# Nanobody against a KTSC domain-containing protein: interface notes

## The starting design on its site

The target is a KTSC domain-containing protein from Flavobacteriaceae, and the binder is a nanobody of 120 residues. Both are numbered sequentially along the chains shown here, so the nanobody numbers do not follow an antibody scheme. The structures and the binding outcomes below all come from a structure prediction model; no assay has tested any of them.

Target sequence: MIKYLPKILLMALLCSCQGQQNCRDLPQQFESYYTAKDKISNAAFKVEDTFNTSRSSWIKNAHYYSCNGRTGFLIISTKTDSYIHQNVPVALWNEFKVASSLGRFYNLNLKNKYQLTPEN

Starting binder sequence: QVQLQESGGGLVQAGGSLRLSCAASGRTDLINIMAWFRQTPGKEREFVAAIVMSSGSTLYADSVKGRLTISRGNAKNTVSLQMNVLKPDDTAVYYCAAVVREGKESELYWGQGTQVTVSS

Folding the sequences together gives this model.
């Protein structure tokens, strides 16, 4: 028992003591894109993967998060924006990592697809 | 660090066949995907085929489906590309590539390339 933080210990028994939530406890639908990005990027996942996107002129970061190892969230960052996709098959993530052009692949296979839609 | 060595390139007549091989050395225990790319002068390097090393799942560019086959080789961390019904348009430098995943990050490594020339 952590004797100097008793109120935090009670909250820790609710699985929040380490600052990471299990990905199984994420909501089915998020209130906003900001909430989605915050909760996804801070949760613990079975599979988490990123790769160097320097060969793309506009994709600055690509980060994949899968709770089940078969489908997952994909967060794409540009210089100014972030795009969040859900239910992205791991096979599609693997294709992305070896695509001839990261930007063209995104536009053909991810843009306007697998969209995360907040409650609003 | 991973190092990749291609072999099996050469000159072949149209309609012929050729088999390329790639052997990986170094931190090969971390290789997730092995792939082939090709490049013709004046063009960007294009994806040809990939294989997920753990599952054997394969992926092909549309332009090569049915003619080229990627497979895991008999030696550990080796892949091959069987090339059938070759066309002059298949003339290129063929590069082996590996996606190495350490923890939560992937990195793409390249071989030196092997020339394939298809004469009419």
């Amino acid at each position: 028992m952590i004797k100097y933080l008793p109120k935090i210990l009670l909250m820790a028994l609710l699985c929040s003591c380490q600052g990471q939530q299990n990905c199984r406890d994420l909501p089915q639908q998020f209130e906003s894109y900001y909430t989605a990005k915050d909760k996804i990027s801070n949760a613990a996942f079975k599979v988490e993967d990123t790769f160097n996107t320097s060969r793309s002129s506009w994709i600055k970061n690509a980060h994949y998060y899968s709770c089940n190892g078969r489908t997952g969230f994909l967060i794409i960052s540009t210089k100014t924006d972030s795009y969040i996709h859900q239910n992205v098959p791991v096979a599609l993530w693997n294709e992305f990592k070896v695509a001839s052009s990261l930007g063209r692949f995104y536009n053909l296979n991810l843009k306007n697809k697998y969209q995360l839609t907040p409650e609003n | 660090q991973v190092q990749l060595q291609e072999s099996g390139g050469g000159l072949v007549q149209a309609g012929g066949s050729l088999r390329l091989s790639c052997a990986a050395s170094g931190r090969t225990d971390l290789i997730n995907i092995m792939a082939w790319f090709r490049q013709t002068p004046g063009k960007e390097r294009e994806f040809v085929a990939a294989i997920v090393m753990s599952s054997g799942s394969t992926l092909y560019a549309d332009s090569v489906k049915g003619r080229l086959t990627i497979s895991r080789g008999n030696a550990k961390n080796t892949v091959s590309l069987q090339m059938n019904v070759l066309k002059p348009d298949d003339t290129a430098v063929y590069y082996c590539a590996a996606v190495v995943r350490e923890g939560k990050e992937s990195e793409l490594y390249w071989g030196q390339g092997t020339q394939v020339t298809v004469s009419s």

In the modelled complex, the binder sat on a target surface built from a strand (E48, D49, T50, F51), the loop residue N52 and a helix carrying N94, E95, K97 and V98. CDR3 did most of the work. Binder R101 paired with target D49, K104 paired with E48, and S106 hydrogen-bonded to D49 and T50. Binder I33 and L59 lay against N94 and E95, while framework residues F37 and F47 covered V98. Binder N32 hydrogen-bonded to K97.

Each step below was built on the current lead, meaning the best design so far.

## CDR3 against the strand, with CDR2 alongside

The first step combined G103Q and S106H, both in CDR3. G103 only grazed target E48. S106 hydrogen-bonded to D49 and, through its backbone, to T50, and it also rested on F51. Carrying both substitutions, the binder was predicted to form a much weaker interaction than the current lead, which stayed in place. The model gave no dependable placement for either new residue. Both are bulkier than what they replaced, so crowding is a plausible cause.

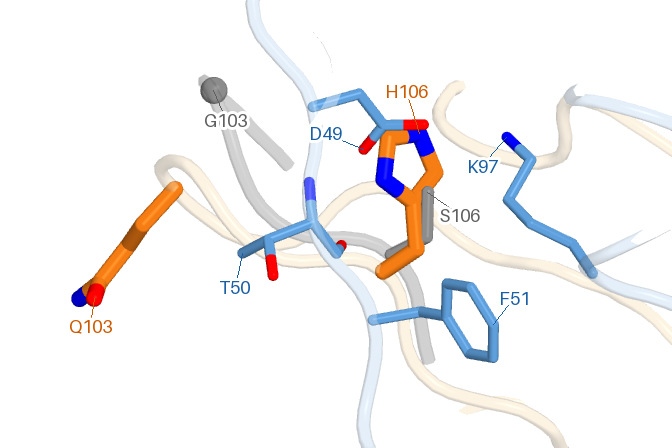
Close-up of G103Q and S106H near target D49, T50, F51 and K97, with old side chains gray, new ones orange and target residues blue. In every panel, a dashed line is a polar contact in that particular model; a bond that most other predictions lack is treated as absent in the text.

The next step joined A50K in CDR2 to S106Q and L108P in CDR3. A50 lightly touched target V98, L108 lightly touched R55 and K97, and S106 held the bonds described above. For this variant, predicted affinity fell far below that of the current lead, which was kept. No reliable pose emerged for the new residues. K50 would have put a charge beside nonpolar V98, which may have hurt, but the three changes cannot be separated.

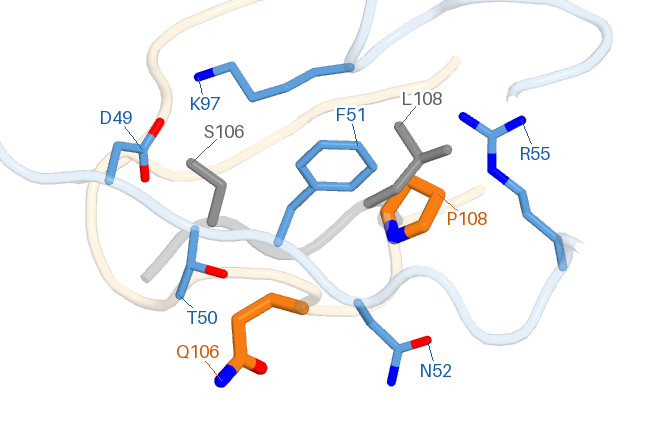
Close-up of S106Q and L108P near target D49, T50, F51, N52, R55 and K97.

V52Q and R101L followed. V52, in CDR2, made slight contact with target N94. R101 formed a salt bridge with D49 and its side chain hydrogen-bonded to the backbone of E48. Taken together, the two substitutions appeared strongly to disfavor binding in the prediction, and the lead did not change. The interface was no longer confidently placed. Leucine has no charge to offer D49 and cannot hydrogen-bond through its side chain, which probably mattered.

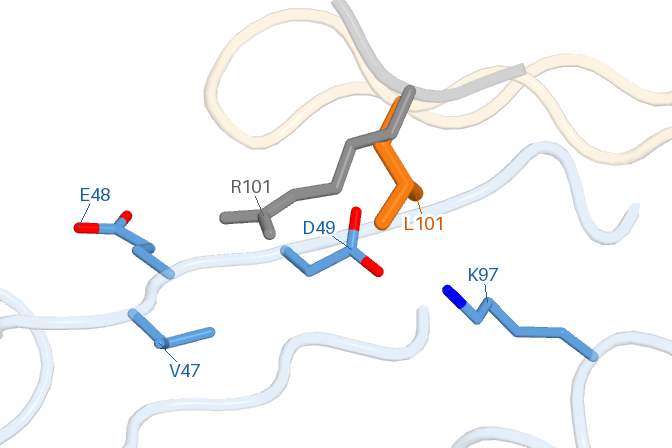
Close-up of R101L near target V47, E48, D49 and K97.

## The 105–108 stretch of CDR3

This step brought S57I in CDR2 together with E105R and L108M in CDR3. S57 had no steady target contact, E105 lay against target T50, and L108 only skimmed R55 and K97. With all three made, binding would probably be much improved, according to the model, and this variant became the current lead. I57 still touched nothing steadily and R105 stayed on T50, but M108 now rested against V98. S106 lost its contact with F51. The new nonpolar contact at V98 may have contributed, though the gain belongs to the set.

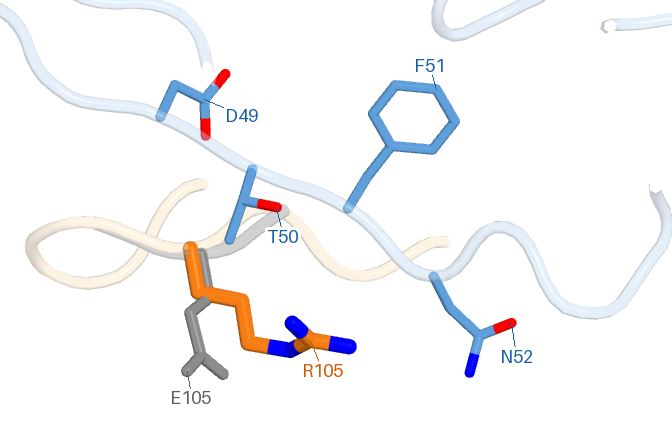
Close-up of E105R near target D49, T50, F51 and N52.

V99Y, R105Y and S106F were then made together. In the new lead, V99 lay on target K97, R105 on T50, and S106 hydrogen-bonded to D49 and K97 as well as to the T50 backbone. Predicted binding to the target was examined, and the result was a large loss relative to the current lead, which was retained. None of the three aromatic residues was placed with confidence. Phenylalanine cannot replace serine's side-chain hydrogen bonds, a likely part of the problem.

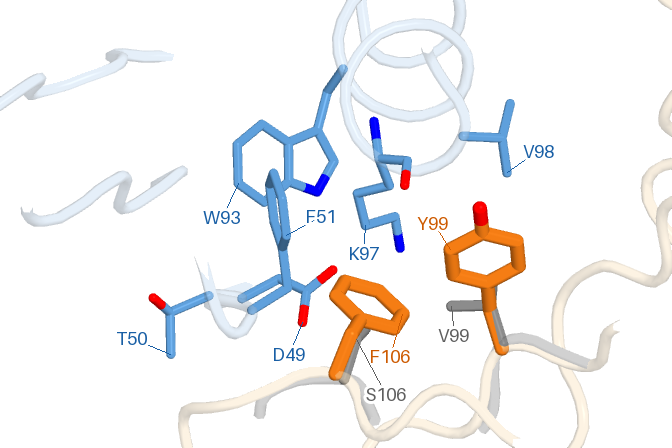
Close-up of V99Y and S106F near target D49, T50, F51, W93, K97 and V98.

The following step held L59P, V99L and R105Y. L59, in CDR2, rested on target E95, V99 on K97 and R105 on T50. Against the target, this variant was predicted to perform far worse than the current lead, so it was not carried forward. Yet all three new residues kept the same neighbors as the old ones. The listed contacts do not explain the drop.

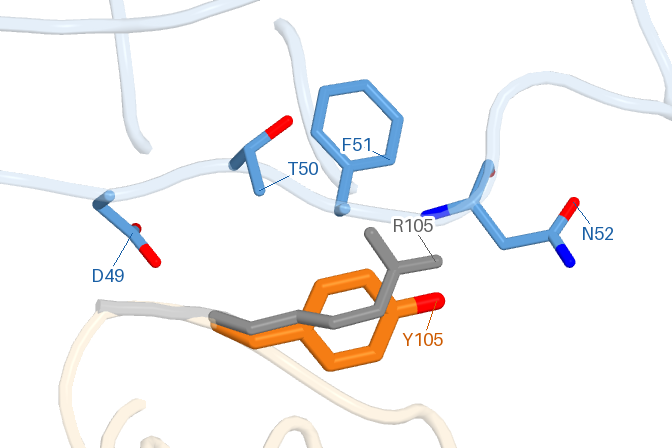
Close-up of R105Y near target D49, T50, F51 and N52.

R105V, S106D and M108L came next. R105 touched target T50, S106 bonded to D49, K97 and T50, and M108 covered V98. Carrying these substitutions, the binder was predicted to interact much more weakly than the current lead, which remained. The model did not settle on a pose for the new residues. D106 would bring a negative charge close to the negative D49, a probable source of repulsion.

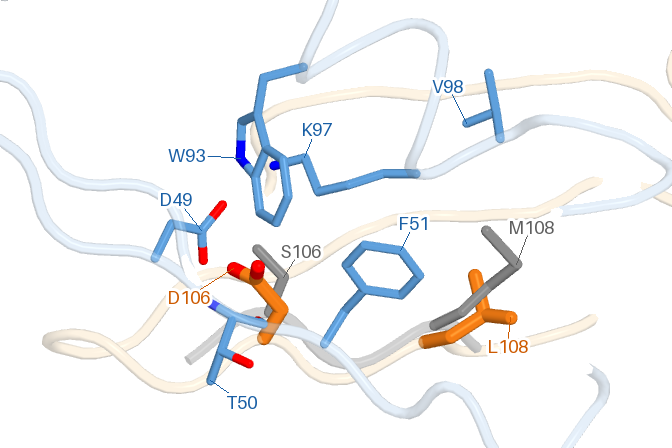
Close-up of S106D and M108L near target D49, T50, F51, W93, K97 and V98.

## K104 and K101 beside the acidic strand

K104L and R105G were paired in this step. K104 formed a salt bridge with target E48 and a backbone hydrogen bond with T50, while R105 lay on T50. Predicted affinity fell steeply relative to the current lead, and the lead stood. Neither new residue had a trustworthy placement. Leucine carries no charge to pair with E48, which probably counted against the variant.

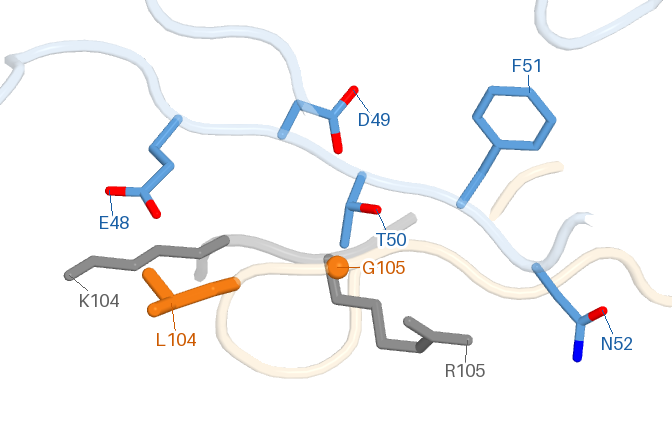
Close-up of K104L and R105G near target E48, D49, T50, F51 and N52.

V99Y returned, this time with K104A and S106E. V99 sat on target K97, K104 held E48, and S106 bonded to D49, K97 and T50. As a set, these substitutions appeared in the model to disfavor binding heavily, and the lead was unchanged. The new contacts could not be assigned with confidence. Alanine gives up the charge that paired with E48, and this likely added to the loss.

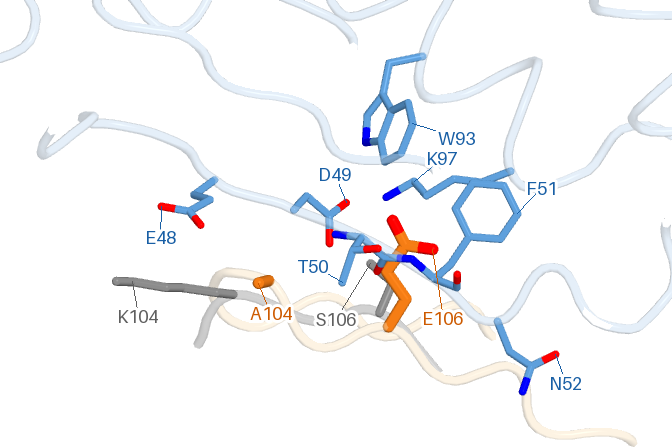
Close-up of K104A and S106E near target E48, D49, T50, F51, N52, W93 and K97.

R101K and E107D made up the next step. In the current lead, R101 rested on target D49 but lay near the like-charged K97, and E107 had no steady contact. With both substitutions made, binding would probably be improved, by the model's estimate, and the variant became the new lead. K101 kept D49 and its side chain hydrogen-bonded to the E48 backbone, while D107 hydrogen-bonded to N52 and lay against it. I33 and A50 gained contact with V98. S106 gained a backbone bond to N52 but lost its bond to K97 and its backbone bond to D49. The new polar contact at N52 is a reasonable explanation, shared with the change at 101.

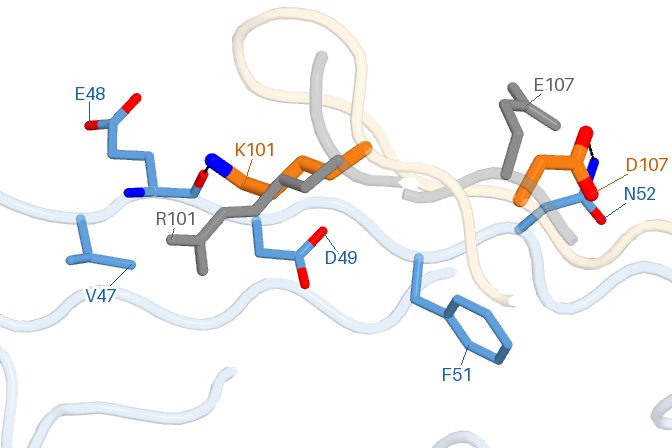
Close-up of R101K and E107D near target V47, E48, D49, F51 and N52.

K104H and D107V were then tried on that lead. K104 held its salt bridge with target E48, and D107 held N52. Predicted binding was examined, and the result was a plain loss relative to the current lead, which was kept. H104 still touched E48 and kept the backbone bond with T50, but the salt bridge was gone. V107 had no steady contact, and I33 and A50 no longer reached V98. Valine's side chain cannot hydrogen-bond to N52, which fits the result, as does the missing salt bridge.

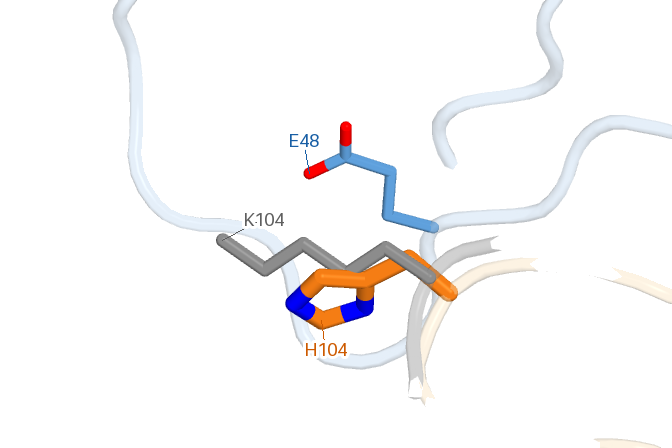
Close-up of K104H near target E48.

## CDR1, CDR2 and the V98 patch

I33L in CDR1 was combined with R105K and D107P in CDR3. I33 lay on target N94 and V98, R105 made only light contact with D49 and T50, and D107 bonded to N52. The variant was predicted to perform far worse than the current lead and was dropped. The new residues had no dependable pose. Proline's side chain cannot supply the hydrogen bond D107 made, a likely factor.

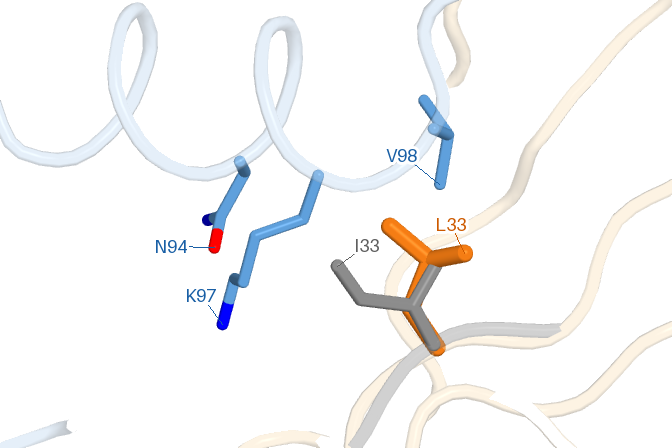
Close-up of I33L near target N94, K97 and V98.

This step brought A35M, L59N and M108V together. A35, in CDR1, brushed target V98, L59 lay on E95, and M108 covered V98. With these changes the predicted interaction was much weaker than the current lead's, and the lead held. No firm placement was obtained. Valine is shorter than methionine and may cover V98 less well, though the other two changes could be equally responsible.

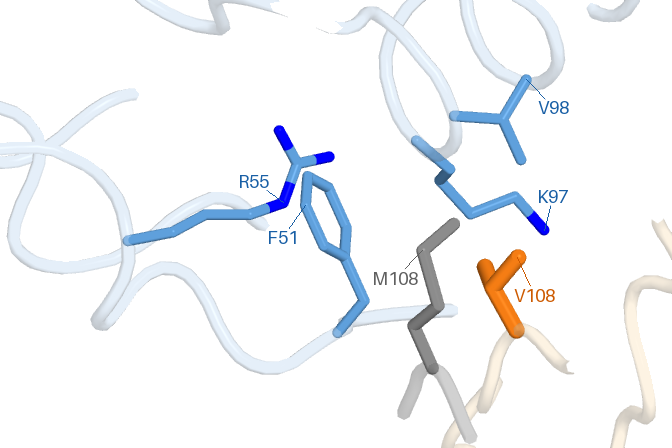
Close-up of M108V near target F51, R55, K97 and V98.

V52I, M53L and I57V all fell in CDR2. V52 just reached target N94, while M53 and I57 had no steady contact. Predicted affinity stayed about level with the current lead, which was left as it was. I52 now rested on N94, and the other two still touched nothing steadily. Each swap exchanged one nonpolar residue for another of similar size, which suits a neutral result.

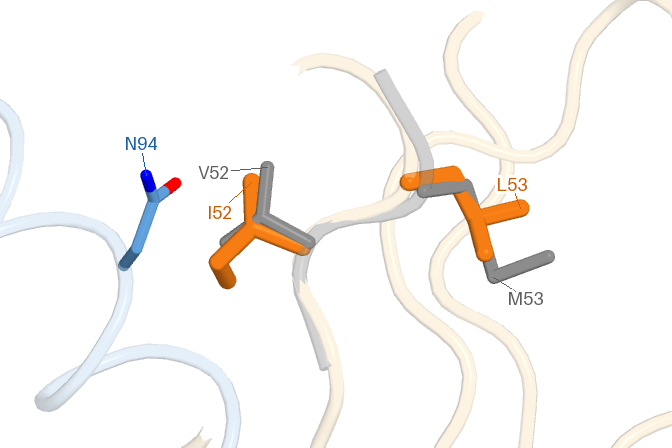
Close-up of V52I and M53L near target N94.

V52F, G103T and S106D formed the next step. V52 skimmed target N94, G103 skimmed E48, and S106 bonded to D49, T50 and N52. Together they appeared, in the prediction, to disfavor binding strongly, and the lead was not replaced. The model could not place them reliably. As before, an aspartate at 106 would set like charges together at D49.

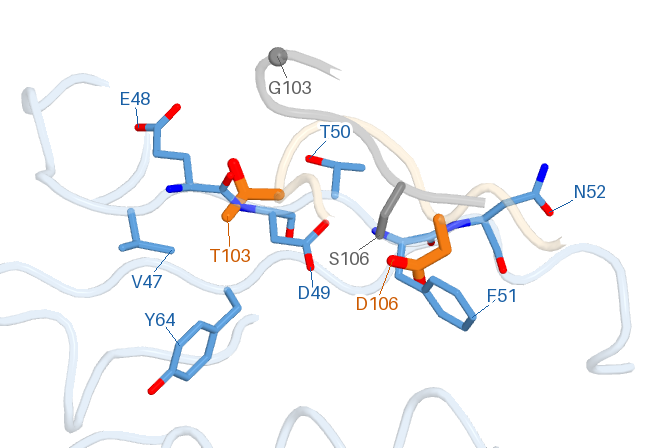
Close-up of G103T and S106D near target V47, E48, D49, T50, F51, N52 and Y64.

G103N, R105Y and M108K followed. G103 barely met target E48, R105 lightly touched D49 and T50, and M108 covered V98. With these in place, binding would probably be badly compromised, on the model's reckoning, so the lead was kept. The pose was not dependable. Lysine would put a charge where a nonpolar side chain had met V98, a poor match.

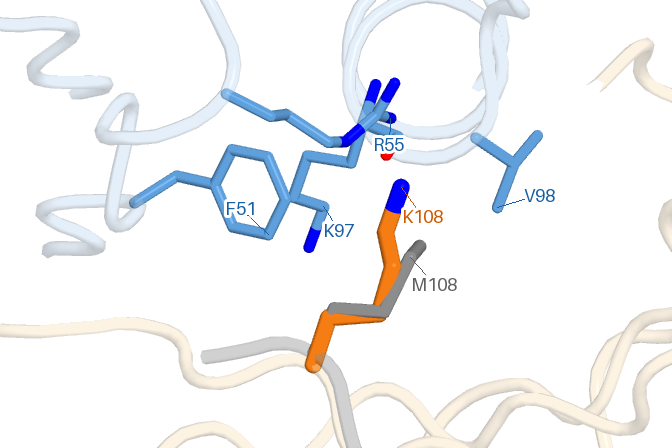
Close-up of M108K near target F51, R55, K97 and V98.

A35W was paired with D107N. A35 made slight contact with target V98, and D107 hydrogen-bonded to N52. Predicted binding was examined, and the result was a large loss relative to the current lead, which stayed. Neither residue was confidently positioned. Tryptophan is far larger than alanine and may not have fitted, but the share due to N107 is unknown.

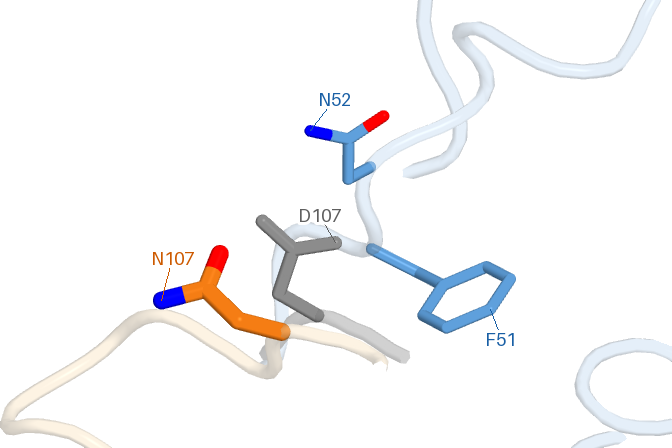
Close-up of D107N near target F51 and N52.

A35P and S106R were made together. A35 grazed target V98, and S106 bonded to D49, T50 and N52. Against the target, the variant was predicted to perform far worse than the current lead, which was retained. No convincing pose was found. Arginine's charge could suit D49, so its much greater bulk at 106 is the likelier difficulty.

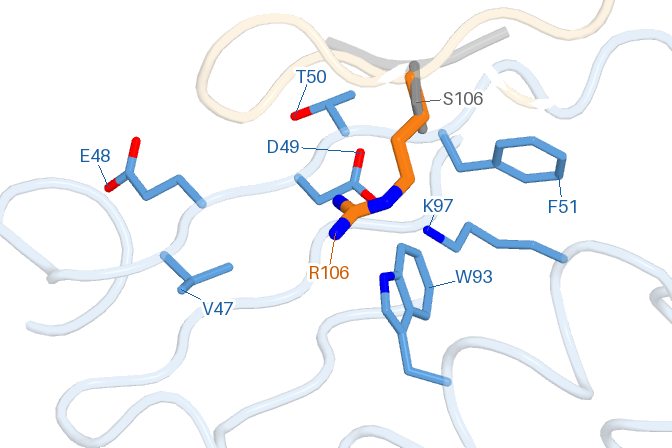
Close-up of S106R near target V47, E48, D49, T50, F51, W93 and K97.

## The final complex

The overall best was the variant made with R101K and E107D, which also carried S57I, E105R and L108M. It was predicted to bind far better than the starting design.

Final binder sequence: QVQLQESGGGLVQAGGSLRLSCAASGRTDLINIMAWFRQTPGKEREFVAAIVMSSGITLYADSVKGRLTISRGNAKNTVSLQMNVLKPDDTAVYYCAAVVKEGKRSDMYWGQGTQVTVSS

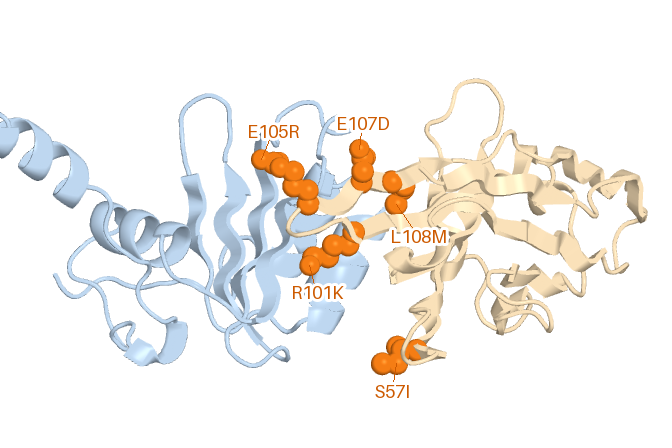
The whole final complex, with the target pale blue, the binder pale orange and the side chains that differ from the start shown as orange spheres.

## What this target wants from a binder

Every step changed at least two residues, so these lessons describe what the predictions favor, not proven single effects.

Target E48 and D49 favor basic side chains. Lysine at binder 104 paired with E48, and leucine, alanine and histidine there all appeared in losing sets. At 101, arginine and then lysine served, while leucine came with a large loss. Position 106 favors small, polar serine: histidine, glutamine, phenylalanine, aspartate, glutamate and arginine all came with large losses, always alongside other changes.

Target N52 was met by aspartate at 107, and valine, proline and asparagine there all accompanied losses. Target V98 favors nonpolar cover, with methionine at 108 and help from I33, F37, F47 and A50. Leucine, valine and lysine in place of that methionine all fell in losing sets, as did larger residues or proline at 35.

G103 and V99 are best left alone on this evidence, although their own effects were never isolated. Arginine at 105 arrived with a gain, but its contact was light and its role is uncertain. CDR2 positions 52, 53 and 57 tolerated modest nonpolar swaps. The main things to avoid are acidic residues near D49, charge against V98 and bulk at 106.